A phenylalanine on a surface loop is the landmark of this site on bacterial ribosome-binding factor A. The starting design, a helical minibinder of 79 residues, gathers side chains from its second and third helices around that ring. All structures and binding effects here are computed rather than measured, reflecting how a structure prediction model judges the interface.

Target sequence: MTTHARPERVGQEIQAAIGALLTRGELRDPRIGFITITGVKVSPDLRVAKVFYSMLGTDQEKADTQKGLDAAKGFVRREVTSAVNLRVSPEIFFAFDASVGEGDKIDRLLREVRGKEGW

Starting binder: MTKEELKKEMVEIAKNFEPELKKNGMTPEQFLRMMLRFAPRMKNKERLLGNTYFQVKGYGGSEEDAKRFVSFLKEYISQ

Modelled complex:
């Protein structure tokens, strides 16, 4: 069977490609903070890829990161298409993943480290 | 510990969550390189260490891995 219904696999490949861009420092917009890619969902027709990310930061830093990622989506689209060797280049959209619960984690982390030696 | 020794320790910790790192296109060494690339951009060292903890956990590291990694990074940046 020569099935190409591979949205999950393509999503995984796109996630890896974007991770590689991050490790090489190729998202250079200074508005983009320190993000983790938490997942990529690709539409069934492979024309849209929604890239989920998380980060710790102020509301302003998160807003700036979203703006920087939006500005970079054309670049990301080209790099992902090349790296994954896609015949159809998906439109890239970045969405913040609030499910990580970053606020509670940063508070707990700071208390744990402070209690040991105080940052 | 020297900076080189600290980097080796942090890479060894990152090997504990290598499968999740591979999902994101990185090796343990590349993860460390990314973290160190961001260190100069973070003016607040407390924020850098907190973000590092968050990143280790986000890539599937255990709480112990995250605490150890942050401890080595803290020593690294204090030199």
């Amino acid at each position: 069977m020569t099935t190409h219904a591979r949205p999950e696999r393509v999503g995984q490949e796109i996630q890896a490609a974007i991770g590689a861009l991050l490790t090489r420092g190729e998202l250079r917009d200074p508005r983009i903070g320190f993000i983790t890619i938490t997942g990529v969902k690709v539409s069934p027709d492979l024309r849209v890829a929604k890239v989920f990310y998380s980060m710790l930061g102020t509301d302003q830093e998160k807003a700036d990161t979203q703006k920087g990622l939006d500005a970079a989506k054309g670049f990301v689209r080209r790099e992902v298409t090349s790296a994954v060797n896609l015949r159809v280049s998906p439109e890239i959209f970045f969405a913040f993943d609030a499910s990580v619960g970053e606020g509670d984690k940063i508070d707990r982390l700071l208390r744990e480290v402070r209690g040991k030696e105080g940052w | 510990m020297t900076k080189e020794e600290l980097k080796k320790e942090m890479v060894e910790i990152a090997k504990n969550f290598e499968p999740e790192l591979k999902k994101n296109g990185m090796t343990p060494e590349q993860f460390l390189r990314m973290m160190l690339r961001f260190a100069p951009r973070m003016k607040n060292k407390e924020r850098l260490l907190g973000n590092t903890y968050f990143q280790v956990k986000g890539y599937g590291g255990s709480e112990e891995d995250a605490k150890r990694f942050v401890s080595f990074l803290k020593e690294y940046i204090s030199q």

## Trial 1: Glu46

If we change the binder's glutamate 46 to lysine, what we see is steady predicted binding. Glu46, on helix 3, forms a salt bridge with target Arg114, whereas lysine sets one positive charge beside another. That the reversal costs so little suggests this pair contributes little, perhaps because water screens it. The starting sequence remains the working design, the best so far and the base for the next edit.

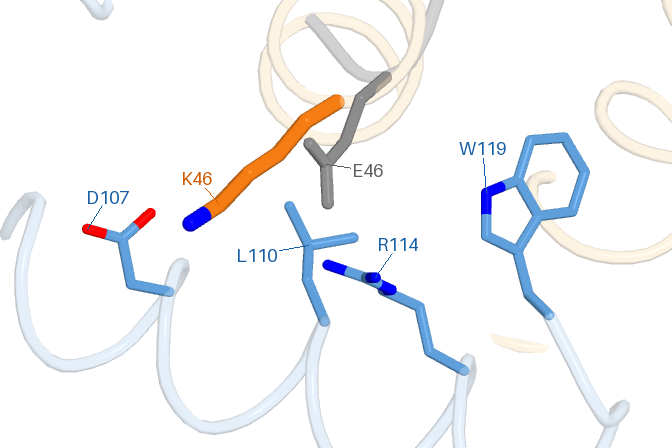
Glutamate 46 to lysine, with the old side chain in gray, the new one in orange, and target Asp107, Leu110, Arg114 and Trp119 in blue. In every panel, a dashed line is a polar contact in that particular model; the text follows the consensus of the predictions, so the two can differ.

## Trial 2: Arg37

Carrying arginine 37 to lysine, the binder is predicted to bind worse than the working design. From helix 2, Arg37 hydrogen-bonds to the backbone of target Thr23 and lies against Arg24 and Gly25 beside it. The lysine variant cannot be placed reliably. Since the charge is preserved, the likely loss is the reach and hydrogen-bonding geometry of the guanidinium group. Arg37 stays.

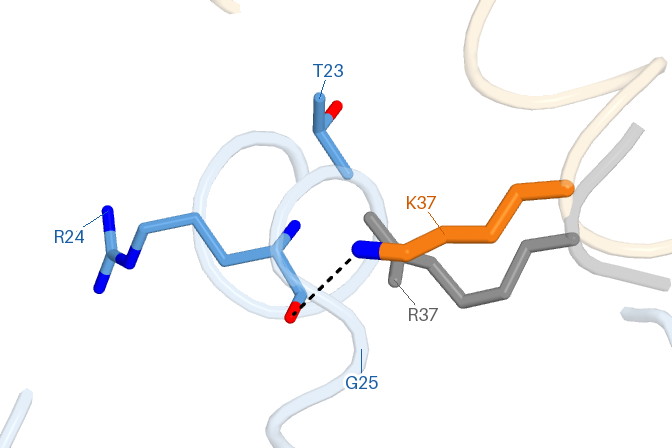
Arginine 37 to lysine, with target Thr23, Arg24 and Gly25.

## Trial 3: Asn24

The predicted outcome of asparagine 24 to glycine is a large loss of binding. Asn24, on binder helix 1, rests against target Gln15 and hydrogen-bonds to it. With glycine, no dependable arrangement of the complex emerges. Removing the side chain presumably removes a polar anchor, and the edit is dropped.

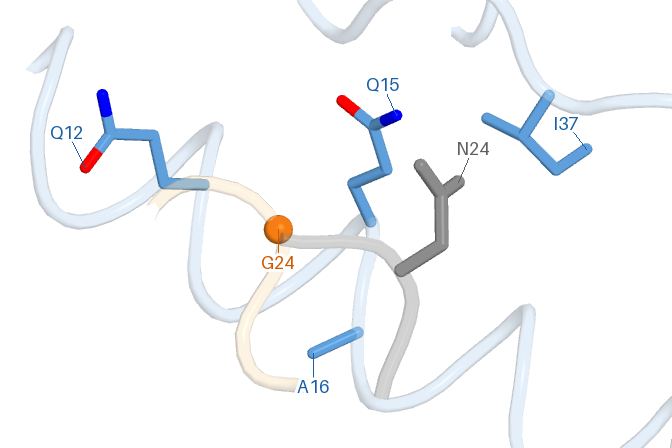
Asparagine 24 to glycine, with target Gln12, Gln15, Ala16 and Ile37.

## Trial 4: Gln55

The glutamine 55 to tryptophan variant is modelled as a far worse binder than the working design. Gln55, on helix 3, does two jobs, touching the target's landmark Phe34 and hydrogen-bonding to its Thr36. The variant's docking is uncertain, so I can only infer that a rigid indole is too bulky to do both. Gln55 is retained.

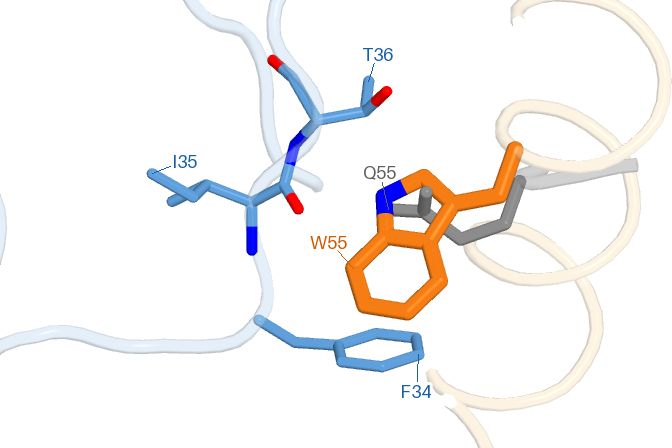
Glutamine 55 to tryptophan, with target Phe34, Ile35 and Thr36.

## Trial 5: Asn24

Now, when it comes to asparagine 24 to tyrosine, predicted binding gets much worse. Where asparagine has a defined hydrogen bond to target Gln15, tyrosine leaves no trustworthy contacts to inspect. With both glycine and a large ring faring badly, the position seems to need a compact polar group, and Asn24 stays.

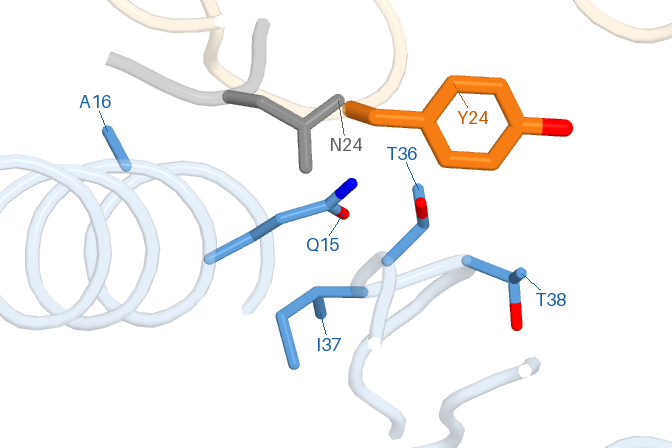
Asparagine 24 to tyrosine, with target Gln15, Ala16, Thr36, Ile37 and Thr38.

## Trial 6: Gln55

If we change glutamine 55 to tyrosine, we see much looser predicted binding. The complex again becomes poorly defined, and the edit is set aside. Tyrosine can hydrogen-bond, but its hydroxyl sits at the far end of a stiff ring. The space by target Phe34 and Thr36 probably suits a slim, flexible amide better than either aromatic.

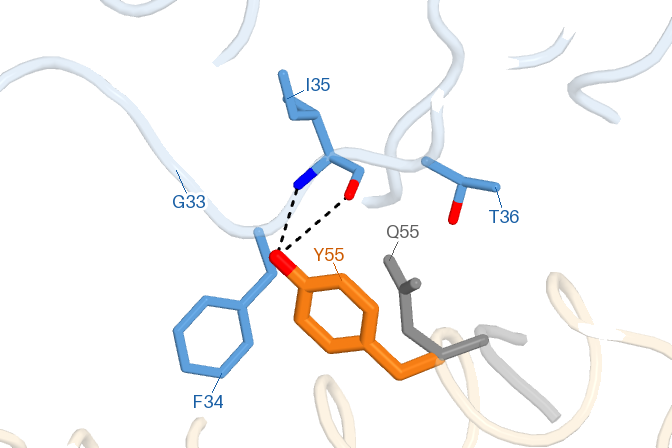
Glutamine 55 to tyrosine, with target Gly33, Phe34, Ile35 and Thr36.

## Trial 7: Arg47

Carrying arginine 47 to leucine, the binder is expected to bind far worse than the working design. Arg47 extends from helix 3 to a salt bridge with target Glu61, while the leucine variant has no reliable placement. The edit changes charge, length and shape together, so we cannot blame the salt bridge alone; a short, branched side chain may simply fit this surface poorly. Arg47 stays.

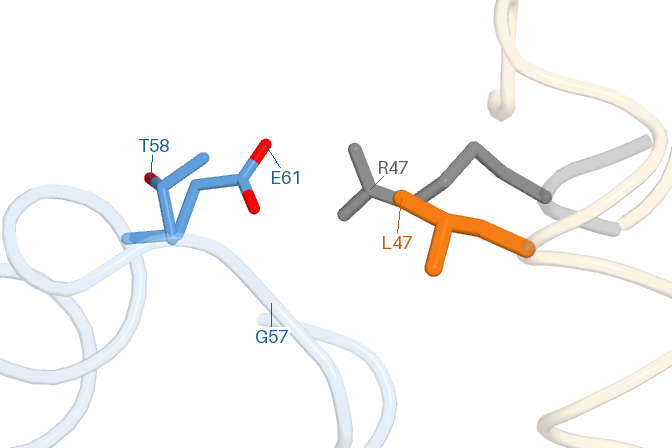
Arginine 47 to leucine, with target Gly57, Thr58 and Glu61.

## Trial 8: Gly58

The computed outcome of glycine 58 to phenylalanine is a large gain in binding. Gly58, on helix 3, makes no consistent contact, but the new ring lies on Thr36 and Thr38 of a target strand. Threonines offer methyl groups to pack against, so the ring plausibly covers surface that was going unused.

The interface also shifts elsewhere. Binder Met42 now meets target Phe34, and binder Arg47 settles against target Leu56 and Gly57. Binder Phe54 leaves target Met55 and Leu56, and binder Tyr59 leaves target Thr36. This variant becomes the working design.

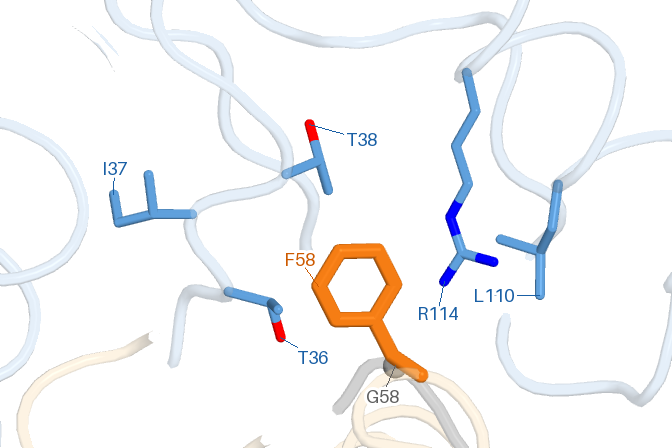
Glycine 58 to phenylalanine, with target Thr36, Ile37, Thr38, Leu110 and Arg114.

## Trial 9: Arg47

The arginine 47 to glutamate variant is predicted to be a far worse binder than the new working design. Arg47 now combines packing against target Leu56 and Gly57 with its bridge to Glu61. Glutamate gives no convincing bound structure. It is shorter and would bring a negative charge toward the target's Glu61, so both packing and electrostatics may suffer. The edit is dropped.

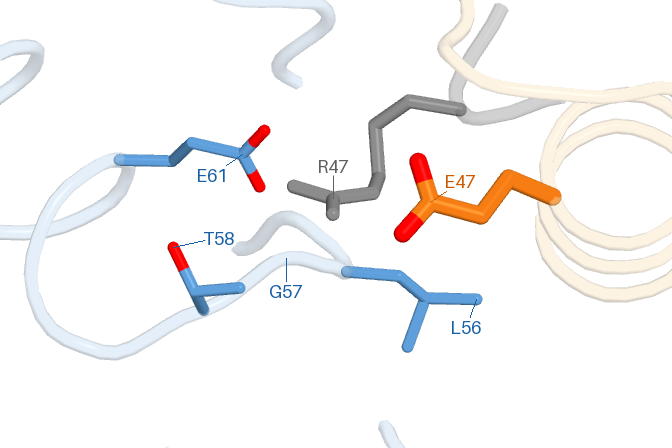
Arginine 47 to glutamate, with target Leu56, Gly57, Thr58 and Glu61.

## Trial 10: Gln30

When it comes to glutamine 30 to glycine, modelled binding gets much better. Gln30, on helix 2, presses against target Thr23, which glycine only grazes. Binder Met26 gains a contact with target Gly19, while binder Met34 gives up target Thr23 and picks up target Phe34, a contact it also has in the starting design. My reading is that glutamine props the surfaces apart, and removing it lets its neighbours seat better. Gly30 joins Phe58 in the working design.

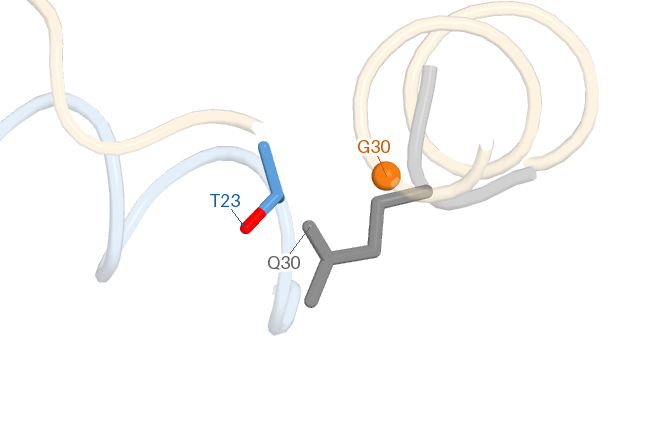
Glutamine 30 to glycine, with target Thr23.

## Trial 11: Glu63

If we change glutamate 63 to tyrosine, predicted binding holds steady. Glu63, on helix 4, has no lasting partner in the working design. Tyrosine leans on target Glu112 and hydrogen-bonds to it, but binder Arg41 loses its hydrogen bond to the backbone of target Ile32. The gain and loss may cancel, and the working design is unchanged.

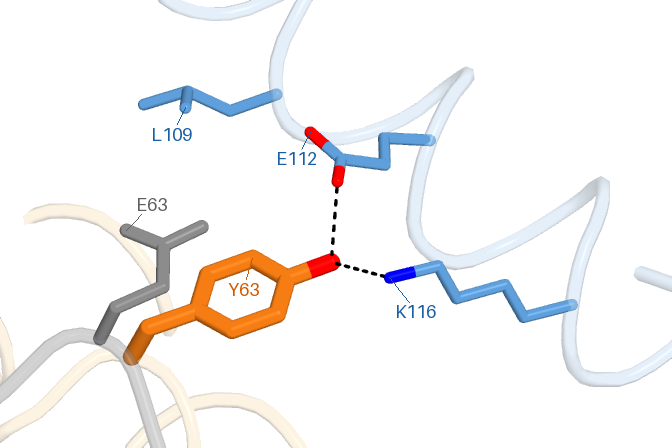
Glutamate 63 to tyrosine, with target Leu109, Glu112 and Lys116.

## Trial 12: Met26

Carrying methionine 26 to glutamine, the binder is predicted to bind far worse than the working design. Met26, in the loop between the first two helices, nestles against Gly19 and Thr23 on a target helix. Glutamine is similar in length but only brushes them. The shallow patch over the glycine probably favors a nonpolar side chain, since an amide pays to shed its water. Met26 stays.

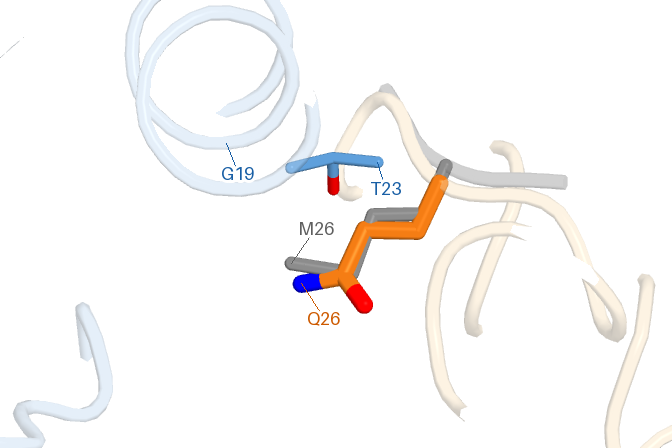
Methionine 26 to glutamine, with target Gly19 and Thr23.

## Trial 13: Asn51

The predicted outcome of asparagine 51 to methionine is no real change in binding. Asn51, on helix 3, contacts target Phe34 and Leu56 and hydrogen-bonds to the latter's backbone. Methionine keeps both contacts and adds target Ile35, Met55 and Val100, but loses the hydrogen bond. Broader packing seems to just repay that loss, and the edit is not carried forward.

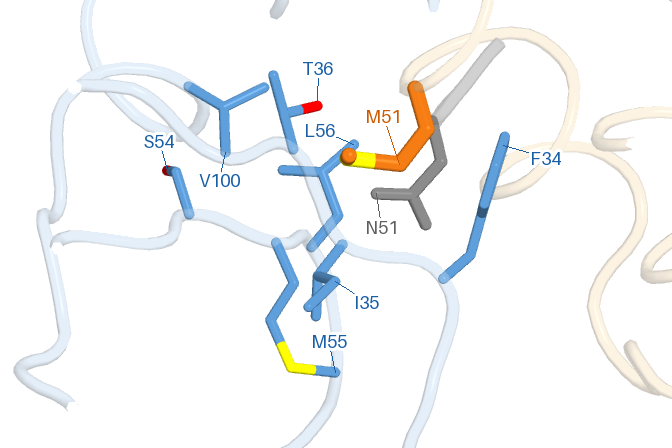
Asparagine 51 to methionine, with target residues including Phe34, Ile35, Met55, Leu56 and Val100.

## Trial 14: Arg33

The arginine 33 to histidine variant is computed to be about as good a binder as the working design. Arg33, on helix 2, hydrogen-bonds to the backbone of target Thr23, while histidine finds no stable contact. That bond appears dispensable, possibly because binder Arg37 holds the same stretch of backbone. With nothing gained, Arg33 stays.

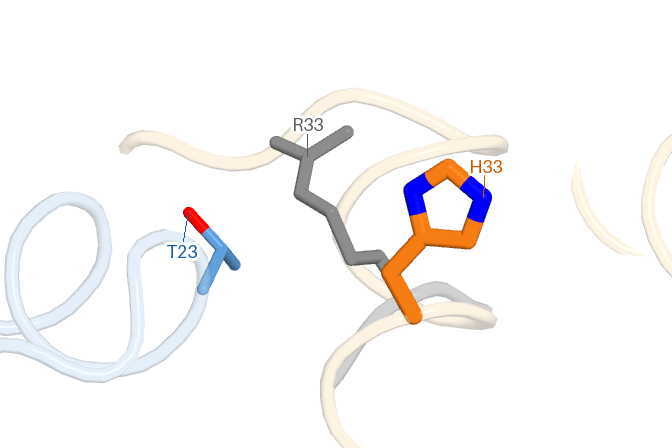
Arginine 33 to histidine, with target Thr23.

## Trial 15: Arg47

Now, with arginine 47 to tyrosine, predicted binding stays about where it was. Tyrosine loses the salt bridge to target Glu61 but keeps the packing against target Leu56 and Gly57, so a positive charge is not required. A long side chain with a flat end may be what counts, which would explain leucine and glutamate too, although those were tried in earlier working designs. Arg47 is kept.

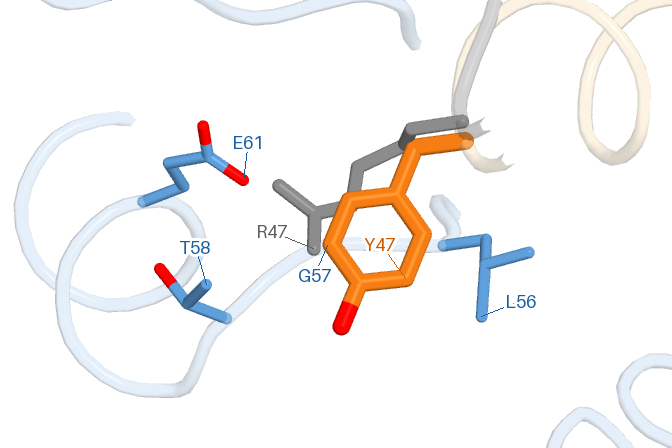
Arginine 47 to tyrosine, with target Leu56, Gly57, Thr58 and Glu61.

## Trial 16: Glu63

If we change glutamate 63 to isoleucine, we see much the same predicted binding. Neither side chain engages the target consistently. With acidic, aromatic and aliphatic residues all faring alike, this helix 4 position looks peripheral, and Glu63 stays.

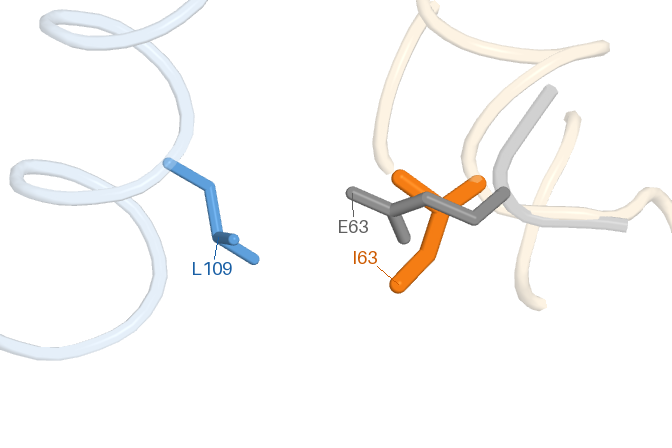
Glutamate 63 to isoleucine, with target Leu109.

## The resulting design

The best design overall carries glycine 58 to phenylalanine and glutamine 30 to glycine. It is predicted to bind far better than the start, and its interface is modelled with confidence.

Final binder: MTKEELKKEMVEIAKNFEPELKKNGMTPEGFLRMMLRFAPRMKNKERLLGNTYFQVKFYGGSEEDAKRFVSFLKEYISQ

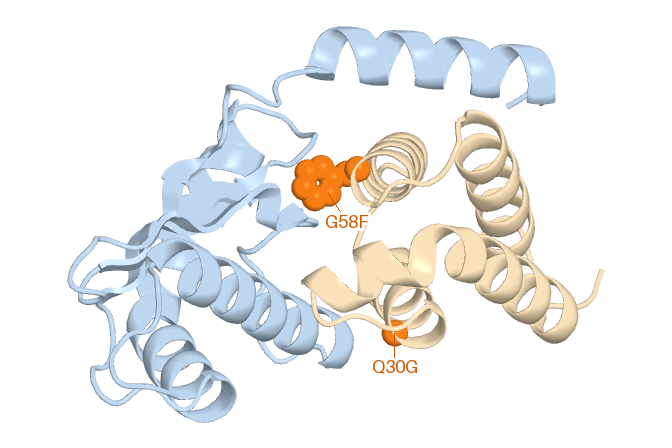
The whole final complex, with the target in pale blue, the binder in pale orange, and the changed binder residues Gly30 and Phe58 as orange spheres.

## What this target wants

The predictions favor a binder that surrounds target Phe34 with nonpolar side chains, here Met34, Met35, Phe38, Met42 and Leu48, although these were not themselves varied. Along the adjoining target strand, they favor a slim amide at binder position 55 to hydrogen-bond with target Thr36, and a phenylalanine at 58 to cover that threonine and Thr38. Binder position 47 does best with arginine or tyrosine lying against target Leu56 and Gly57.

Along the target helix bearing Gln15 and Thr23, the favored binder has a compact amide at 24, a nonpolar methionine at 26, glycine rather than glutamine at 30, and arginine at 37 to reach the target backbone. Binder positions 33, 46, 51 and 63 tolerate the replacements tried without predicted benefit.

The predictions argue against aromatics at binder position 55, glycine or tyrosine at 24, a polar amide at 26, lysine at 37, and leucine or glutamate at 47. Overall, they reward a close fit and a few well-placed hydrogen bonds more than they reward salt bridges.